Mutations in a minibinder against excinuclease ABC subunit A

The target was excinuclease ABC subunit A from Ideonella, possibly a single domain of it.

Target sequence: MKSTKHSLIAVALMALSVAAAAKNVPTYVPWDSVVSDLKQEGTLQGIELRFGSASAQGLTIKSSTTLQHKEIPFPEPTRQAPSDEALCQKALKQVLIRAVEQARREGANAVVGVVSQVAQHRLDSPANAQCRSGLSGAVAGVSIQFAVLP

Starting binder sequence: MSEKVKKFKKKLEKIEKELKKKVKKRQKNPEKQLIIFALIGAAVRYILNKAIEHPELVPEESEEVKEDLEEYVEMLLEKYA

Structure prediction before any mutation:
Amino acid sequence: MKSTKHSLIAVALMALSVAAAAKNVPTYVPWDSVVSDLKQEGTLQGIELRFGSASAQGLTIKSSTTLQHKEIPFPEPTRQAPSDEALCQKALKQVLIRAVEQARREGANAVVGVVSQVAQHRLDSPANAQCRSGLSGAVAGVSIQFAVLP
Amino acid sequence: MSEKVKKFKKKLEKIEKELKKKVKKRQKNPEKQLIIFALIGAAVRYILNKAIEHPELVPEESEEVKEDLEEYVEMLLEKYA
């Protein structure tokens, strides 16, 4: 790993005081683990989720949007600090809950083409999501499309 | 520990003191107050440990970290009201 890519000198000179440009690292979580949690909670009732940009091919798209959520590492009165993966999991759950709620409001039965997107950081993967992890939280973000499946 | 991380630690300690003063004013039940204090301490320790492991993430300004801690403390004050 090059020291200049992770050097705070370079990042500090260009982006230090700008909150949107704060340095962070990628954290990866399988979409399946997030979906499993949502299914157990009954959140997905009547709404299908399809991950990766290819999952929207051939569908009539009602609308599209982006959603984002930051999960801070201290939401529970527990002594054990959560991992970046645990924070990412929680942040992704919140983003997908909001996506499902919006799908229902718009009369869609599916959220498709789900791609991870936080600022310039994009991951188009049908299997994995990317969060951006910093010192005090993890940010999940998605680009999504709403559709009515046959 | 790098000089940047040492400076950041001092900023975190100042933020922690300010937040504990806020809690002392708004939570009068001593058992709940102590629980909130302990949770604030754990949060500060988490951030510091992460800064030690990833000094490249340490900001020159503590604004985002301060805002995240303030948000957390407001959640705690509401939860333990």
């Amino acid at each position: 790993m090059k020291s200049t890519k992770h050097s705070l000198i370079a990042v500090a000179l260009m982006a230090l005081s700008v909150a949107a440009a704060a340095k962070n690292v990628p954290t990866y979580v399988p979409w399946d683990s997030v979906v499993s949690d949502l299914k157990q909670e009954g959140t997905l009732q009547g709404i299908e989720l399809r991950f990766g940009s290819a999952s929207a091919q051939g569908l009539t798209i009602k609308s599209s949007t982006t959603l984002q959520h930051k999960e801070i590492p201290f939401p529970e009165p527990t002594r054990q600090a959560p991992s970046d993966e645990a924070l990412c999991q929680k942040a992704l759950k919140q983003v997908l809950i909001r996506a499902v709620e919006q799908a229902r409001r718009e009369g869609a039965n599916a959220v498709v083409g789900v791609v991870s997107q936080v600022a310039q950081h994009r991951l188009d993967s049908p299997a994995n999501a990317q969060c951006r992890s910093g010192l005090s939280g993890a940010v999940a973000g998605v680009s999504i499309q709403f559709a009515v499946l046959p | 520990m790098s000089e940047k991380v040492k400076k950041f630690k001092k900023k975190l300690e100042k933020i922690e003191k300010e937040l504990k003063k806020k809690v002392k004013k708004r939570q009068k039940n001593p058992e709940k107050q102590l629980i909130i204090f302990a949770l604030i301490g754990a949060a500060v320790r988490y951030i510091l440990n992460k800064a030690i492991e990833h000094p490249e993430l340490v900001p020159e300004e503590s604004e985002e970290v301060k805002e995240d801690l303030e948000e957390y403390v407001e959640m705690l004050l509401e939860k333990y009201a």

All structures and effects on binding described here were computed predictions, plausible estimates at best, and none was measured.

(1) The first candidate carried K50→T in helix 2 of the binder, and its predicted binding was, in short, far worse. In the starting design, K50 formed a salt bridge with target D84, donated a hydrogen bond to the backbone of target G134 and lay against target L135. With threonine, the binder could not be placed reliably. A short, uncharged side chain probably could not span the distance to the aspartate. The starting sequence remained the working design.

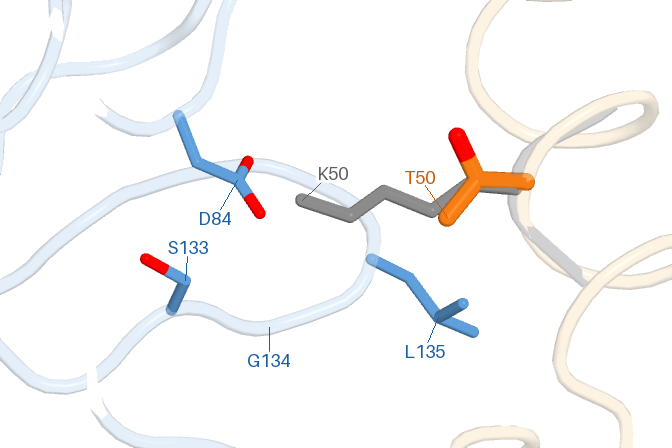
K50→T on the earlier design's pose, with the old side chain gray, the new one orange, and target D84, S133, G134 and L135 blue. Throughout, dashed lines are the polar contacts of just the one model drawn; the description keeps to bonds found in a majority of the models.

(2) With I47→L, K50→E, L57→S and K79→Y, the modelled grip on the target loosened greatly. Binder I47, K50 and L57 had all rested on target L135, whereas K79 had no stable partner. No dependable bound arrangement emerged. Glutamate would set a negative charge near target D84, and serine would remove nonpolar surface from around L135. Either could have hurt, but the four mutations were not separated.

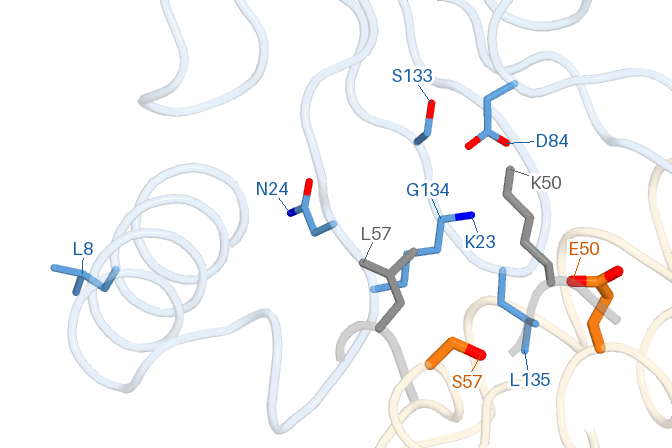
L57→S and K50→E with target K23, N24, D84, G134 and L135.

(3) The binder carrying E56→Q in helix 3 roughly matched the working design in predicted binding. E56 had made no lasting contact, and glutamine only grazed target V25. The binder shifted, and its K50 lost the hydrogen bond to the target G134 backbone, which suggested that this bond was dispensable. The mutation was not kept.

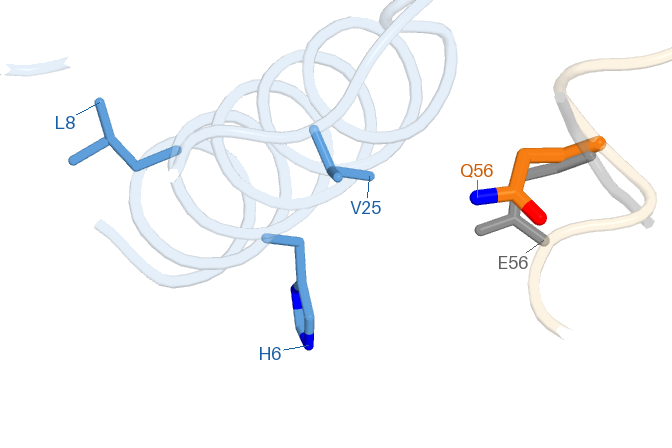
E56→Q with target H6, L8 and V25.

(4) In a word, the predicted effect of the charge reversal E56→K was neutral. Neither side chain engaged the target steadily. As the pose moved, binder E60 met target K23, and binder E61 reached target G134 and hydrogen-bonded to the L135 backbone. Meanwhile, binder K50 lost its bond to target G134, and binder Y72 left target I72. Charge at position 56 appeared to matter little, and the working design was unchanged.

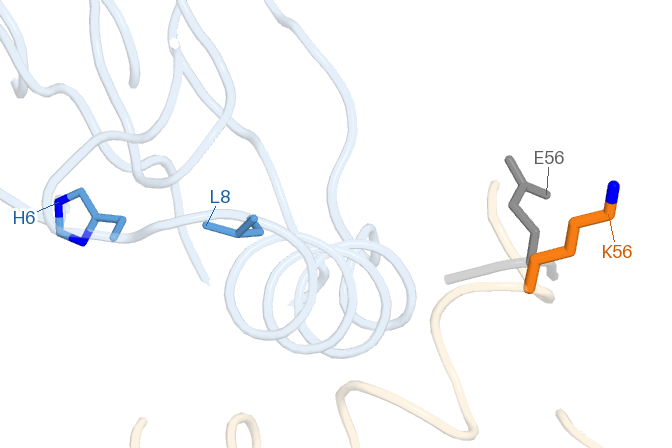
E56→K with target H6 and L8.

(5) The helix 3 mutations P55→Y, E60→W, E61→V and D68→L sharply weakened the computed hold on the target. Of the original residues, only D68 had stable contacts, namely a salt bridge to target K70 and a hydrogen bond and packing with target S136. Leucine could supply neither polar interaction, making it a plausible cause. However, the candidate had no trustworthy pose in which to check this, and it was discarded.

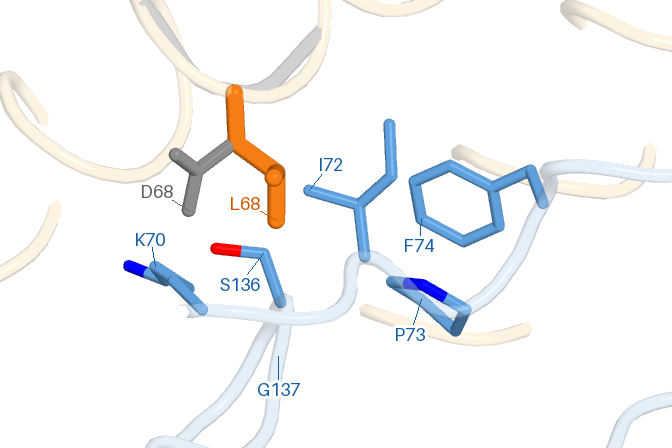
D68→L on the earlier design's pose, with target K70, I72, F74 and S136.

(6) Carrying P55→F alone, the binder was predicted to perform about as well as the working design. Like proline, phenylalanine found no steady partner, although the pose shifted and binder I47 slipped off target L135. An aromatic ring outside the interface seemed to offer nothing, and it was not retained.

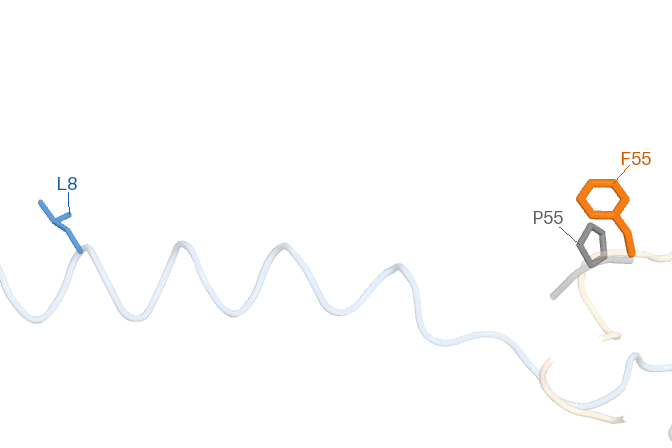
P55→F with target L8.

(7) For P59→E with Y72→F, both in helix 3, the one-word prediction was better. Proline had brushed target L135, while glutamate made no stable contact. Y72 had lain against target I72 and F74, and phenylalanine kept the F74 contact. In the shifted pose, binder E60 met target K23, and binder E61 gained target G134 and a hydrogen bond to the L135 backbone. Binder I47 left target L135, and binder K50 lost its backbone bond. Removing the hydroxyl may have suited the nonpolar patch, but neither mutation was tested alone, and the same E60 and E61 contacts had brought no net gain in candidate 4. This candidate became the working design.

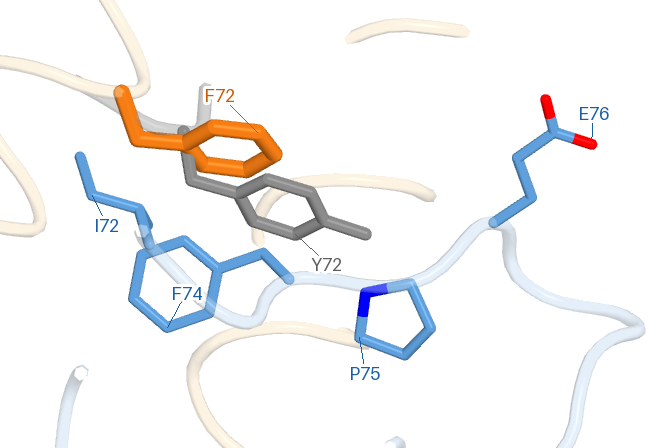
Y72→F with target I72, F74, P75 and E76.

(8) With L57→Y, E60→Q, D68→K and E71→L, the predicted grip slackened severely. Binder L57 had touched target K23, N24 and L135, binder E60 target K23, and binder E71 target I72. No reliable complex was obtained. Lysine at 68 would turn the salt bridge with target K70 into a meeting of like charges, a likely though unisolated reason for the decline. None of the mutations was kept.

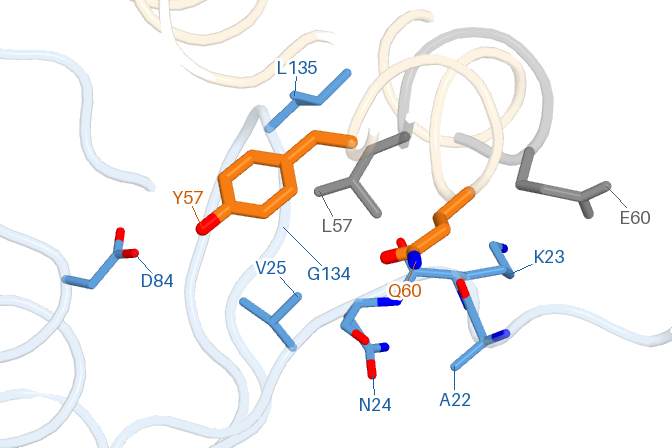
L57→Y and E60→Q on the earlier design's pose, with target K23, N24, V25 and L135.

(9) The binder bearing R45→K, E60→T, E61→K and F72→Q fell far short of the working design in modelled binding. Position 45 stayed unengaged, and T60 exchanged packing on target K23 for glancing contact with A21 and A22. Binder K61 bonded to the backbone of target K23 instead of L135. Binder Q72 touched target I72 and F74 and bonded to the P73 backbone. Binder I47 regained target L135, but both it and A43 lost target F74. Poorer nonpolar cover of F74 may have outweighed the new contacts, and the candidate was dropped.

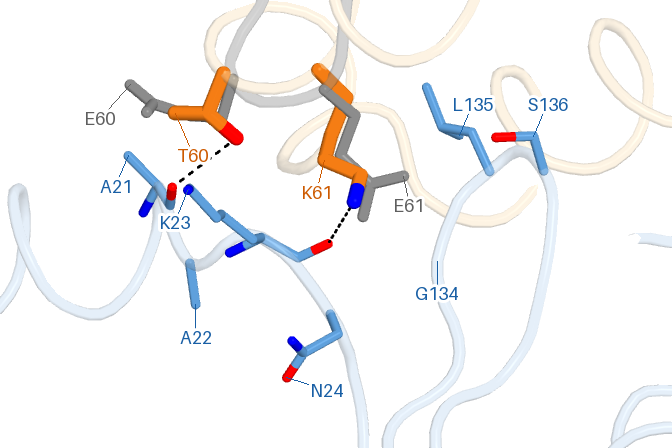
E61→K and E60→T with target A21, A22, K23, G134 and L135.

(10) Put briefly, the prediction for K50→S was much worse. Serine still touched target L135, but the salt bridge to target D84 disappeared, with no other contact changing. Together with K50→T, this single substitution suggested that a small polar residue was insufficient and that position 50 needed to reach the aspartate. Lysine stayed.

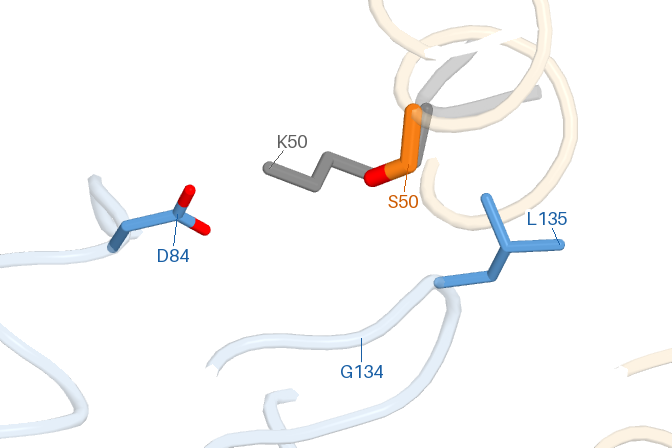
K50→S with target D84, G134 and L135.

(11) The computed grip loosened with A43→G, A51→L, D68→N and L69→I. Binder G43 and I69 only skimmed target F74, against which their predecessors had packed. N68 hydrogen-bonded to target K70 and S136 but lacked the charge for a salt bridge, and binder E64 also lost its bridge to K70. Binder E61 gave up target G134 and its bond to the L135 backbone. Closer packing of binder L51 on target L135 and a restored backbone bond from binder K50 apparently did not compensate. The working design stood.

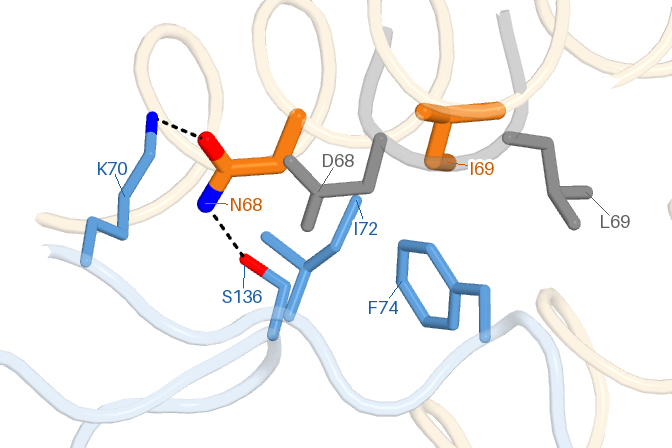
D68→N and L69→I with target K70, I72, F74 and S136.

(12) The binder carrying A43→Y in helix 2 outperformed the working design in predicted binding. Alanine had touched only target F74, whereas tyrosine lay against target I72, P73 and S136 and hydrogen-bonded to the S136 backbone. Binder Y46 also gained target S136, and binder I47 moved from target F74 to L135. The benefit belonged to this one mutation, probably because the ring filled space between two target loops while its hydroxyl found a backbone partner. It was carried forward.

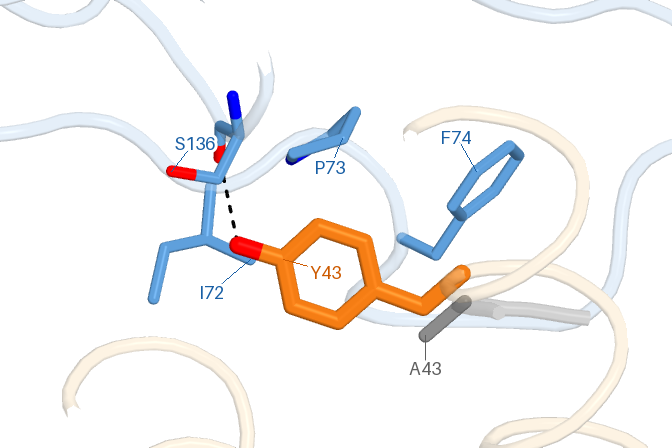
A43→Y with target I72, P73, F74 and S136.

(13) The computed verdict on A51→Y, E64→Q, D68→Y and K79→R was far worse. Binder A51 and K79 had made only marginal contact, with target L135 and P75 respectively, but E64 and D68 had both formed salt bridges with target K70. The candidate could not be positioned with confidence and was set aside. Loss of both acids was a reasonable explanation, although crowding by the tyrosines could not be excluded.

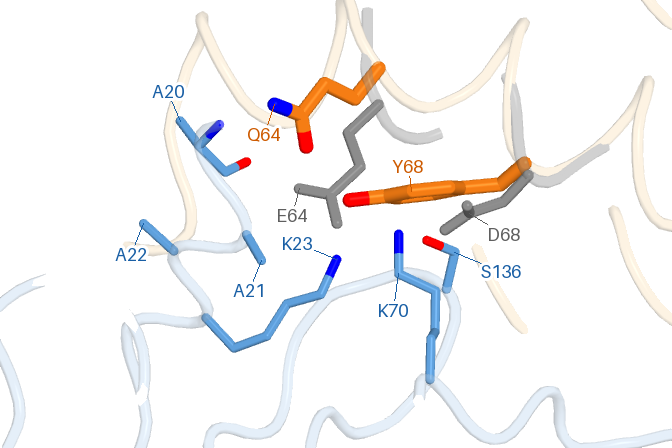
D68→Y and E64→Q on the earlier design's pose, with target A22, K23, K70 and S136.

(14) With L57→F and E64→I, the hold on the target was predicted to weaken. Phenylalanine kept the leucine's contacts with target N24 and L135 and added K23 and V25. Isoleucine touched target A22 in place of the salt bridge to K70. Elsewhere, binder A38 reached target P77, and binder E61 reached target K23. The lost charge pair may have been worth more than the added packing, though neither mutation was isolated. Both were rejected.

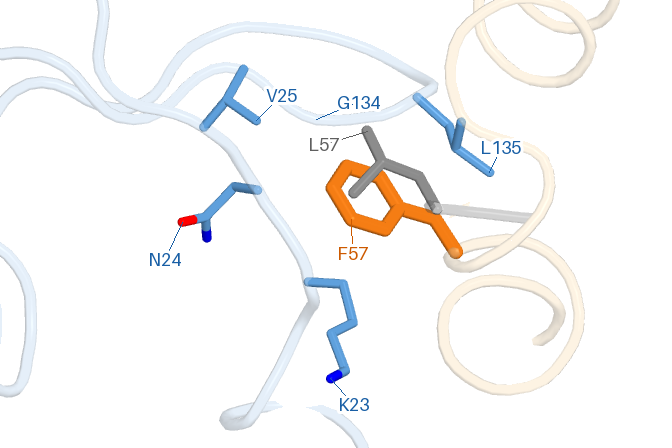
L57→F with target K23, N24, V25, G134 and L135.

(15) The binder with Q33→R, L39→H and I40→L in helix 2 and L76→A in helix 3 far surpassed the working design in predicted binding. L39 had scarcely reached target E76, whereas histidine settled against target F74 and E76 and hydrogen-bonded to the P75 backbone. Binder A76 contacted target F74, which the larger leucine had not steadily done. Binder A38 gained target P77, and binder A42 and Y43 gained target P75, while binder L57 lost target N24. Positions 33 and 40 stayed unengaged. The new bond and the smaller residue at 76 may have let the target loop sit closer, but no single mutation could be credited. All four entered the working design.

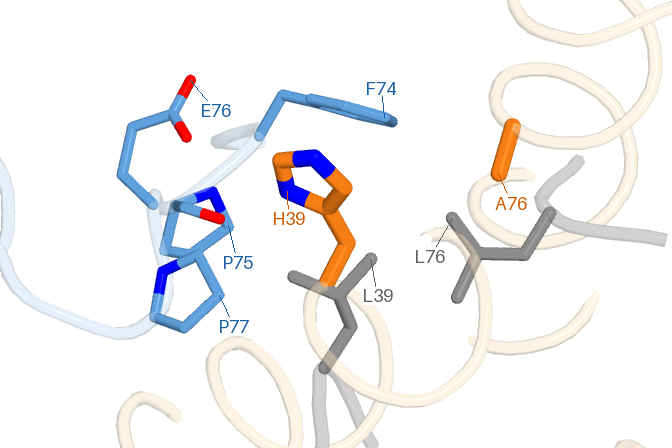
L39→H and L76→A with target F74, P75, E76 and P77.

(16) Taken together, A42→L, K50→Y, E60→M and E71→M were, in a word, neutral for predicted binding. Y50 replaced the salt bridge to target D84 with a hydrogen bond and lay against D84, G134 and L135. Its reach may explain why it was tolerated where serine and threonine were not, although the other mutations could have masked a cost. Binder L42 extended from target P75 to E76 and P77, M60 moved from target K23 to N24, and M71 stayed on target I72. Binder E61 gained bonds to target N24, and binder E64 touched target A22. Against this, binder A38 and R45 lost target P77, and binder L57 lost target K23. The candidate was not adopted.

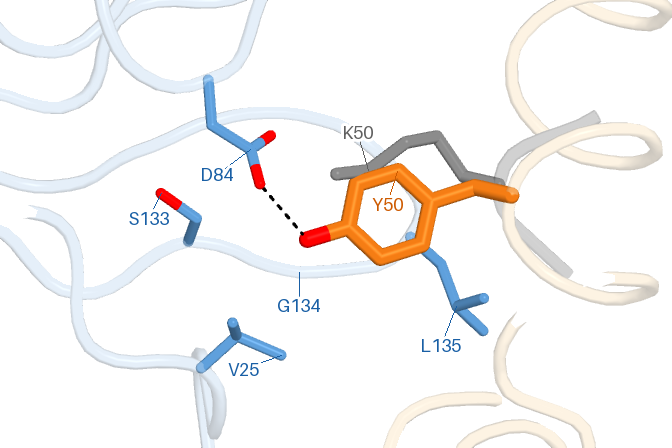
K50→Y with target V25, D84, S133, G134 and L135.

The best design was candidate 15, which was predicted to bind far better than the starting design and had a confidently modelled interface. It carried Q33→R, L39→H, I40→L, A43→Y, P59→E, Y72→F and L76→A.

Final binder sequence: MSEKVKKFKKKLEKIEKELKKKVKKRQKNPEKRLIIFAHLGAYVRYILNKAIEHPELVEEESEEVKEDLEEFVEMALEKYA

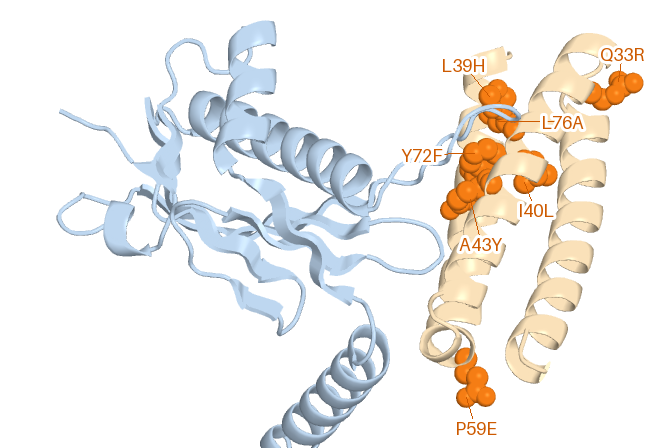
The whole final complex, with the target pale blue, the binder pale orange and side chains differing from the start as orange spheres.

Overall, the predictions favored a binder that covered two target loops with nonpolar surface and paired with the charges beside them. Target L135 was surrounded by binder F8, I47, L57 and V65, with binder E61 bonding to its backbone. Target I72 to P77 was served by aromatic residues at binder positions 43, 46 and 72, and by histidine at 39 in combination with alanine at 76. Binder Y43 and H39 each joined ring packing to a hydrogen bond with the target backbone. Binder position 50 called for a side chain able to reach and bond with target D84, with lysine the best supported, while positions 64 and 68 called for acids facing target K70.

The predictions disfavored short residues at binder position 50. On the evidence of combined mutations, they also disfavored removing either acid or thinning the nonpolar cover of target F74, even when other contacts were gained. Single substitutions at binder positions 55 and 56, outside the main interface, made little predicted difference.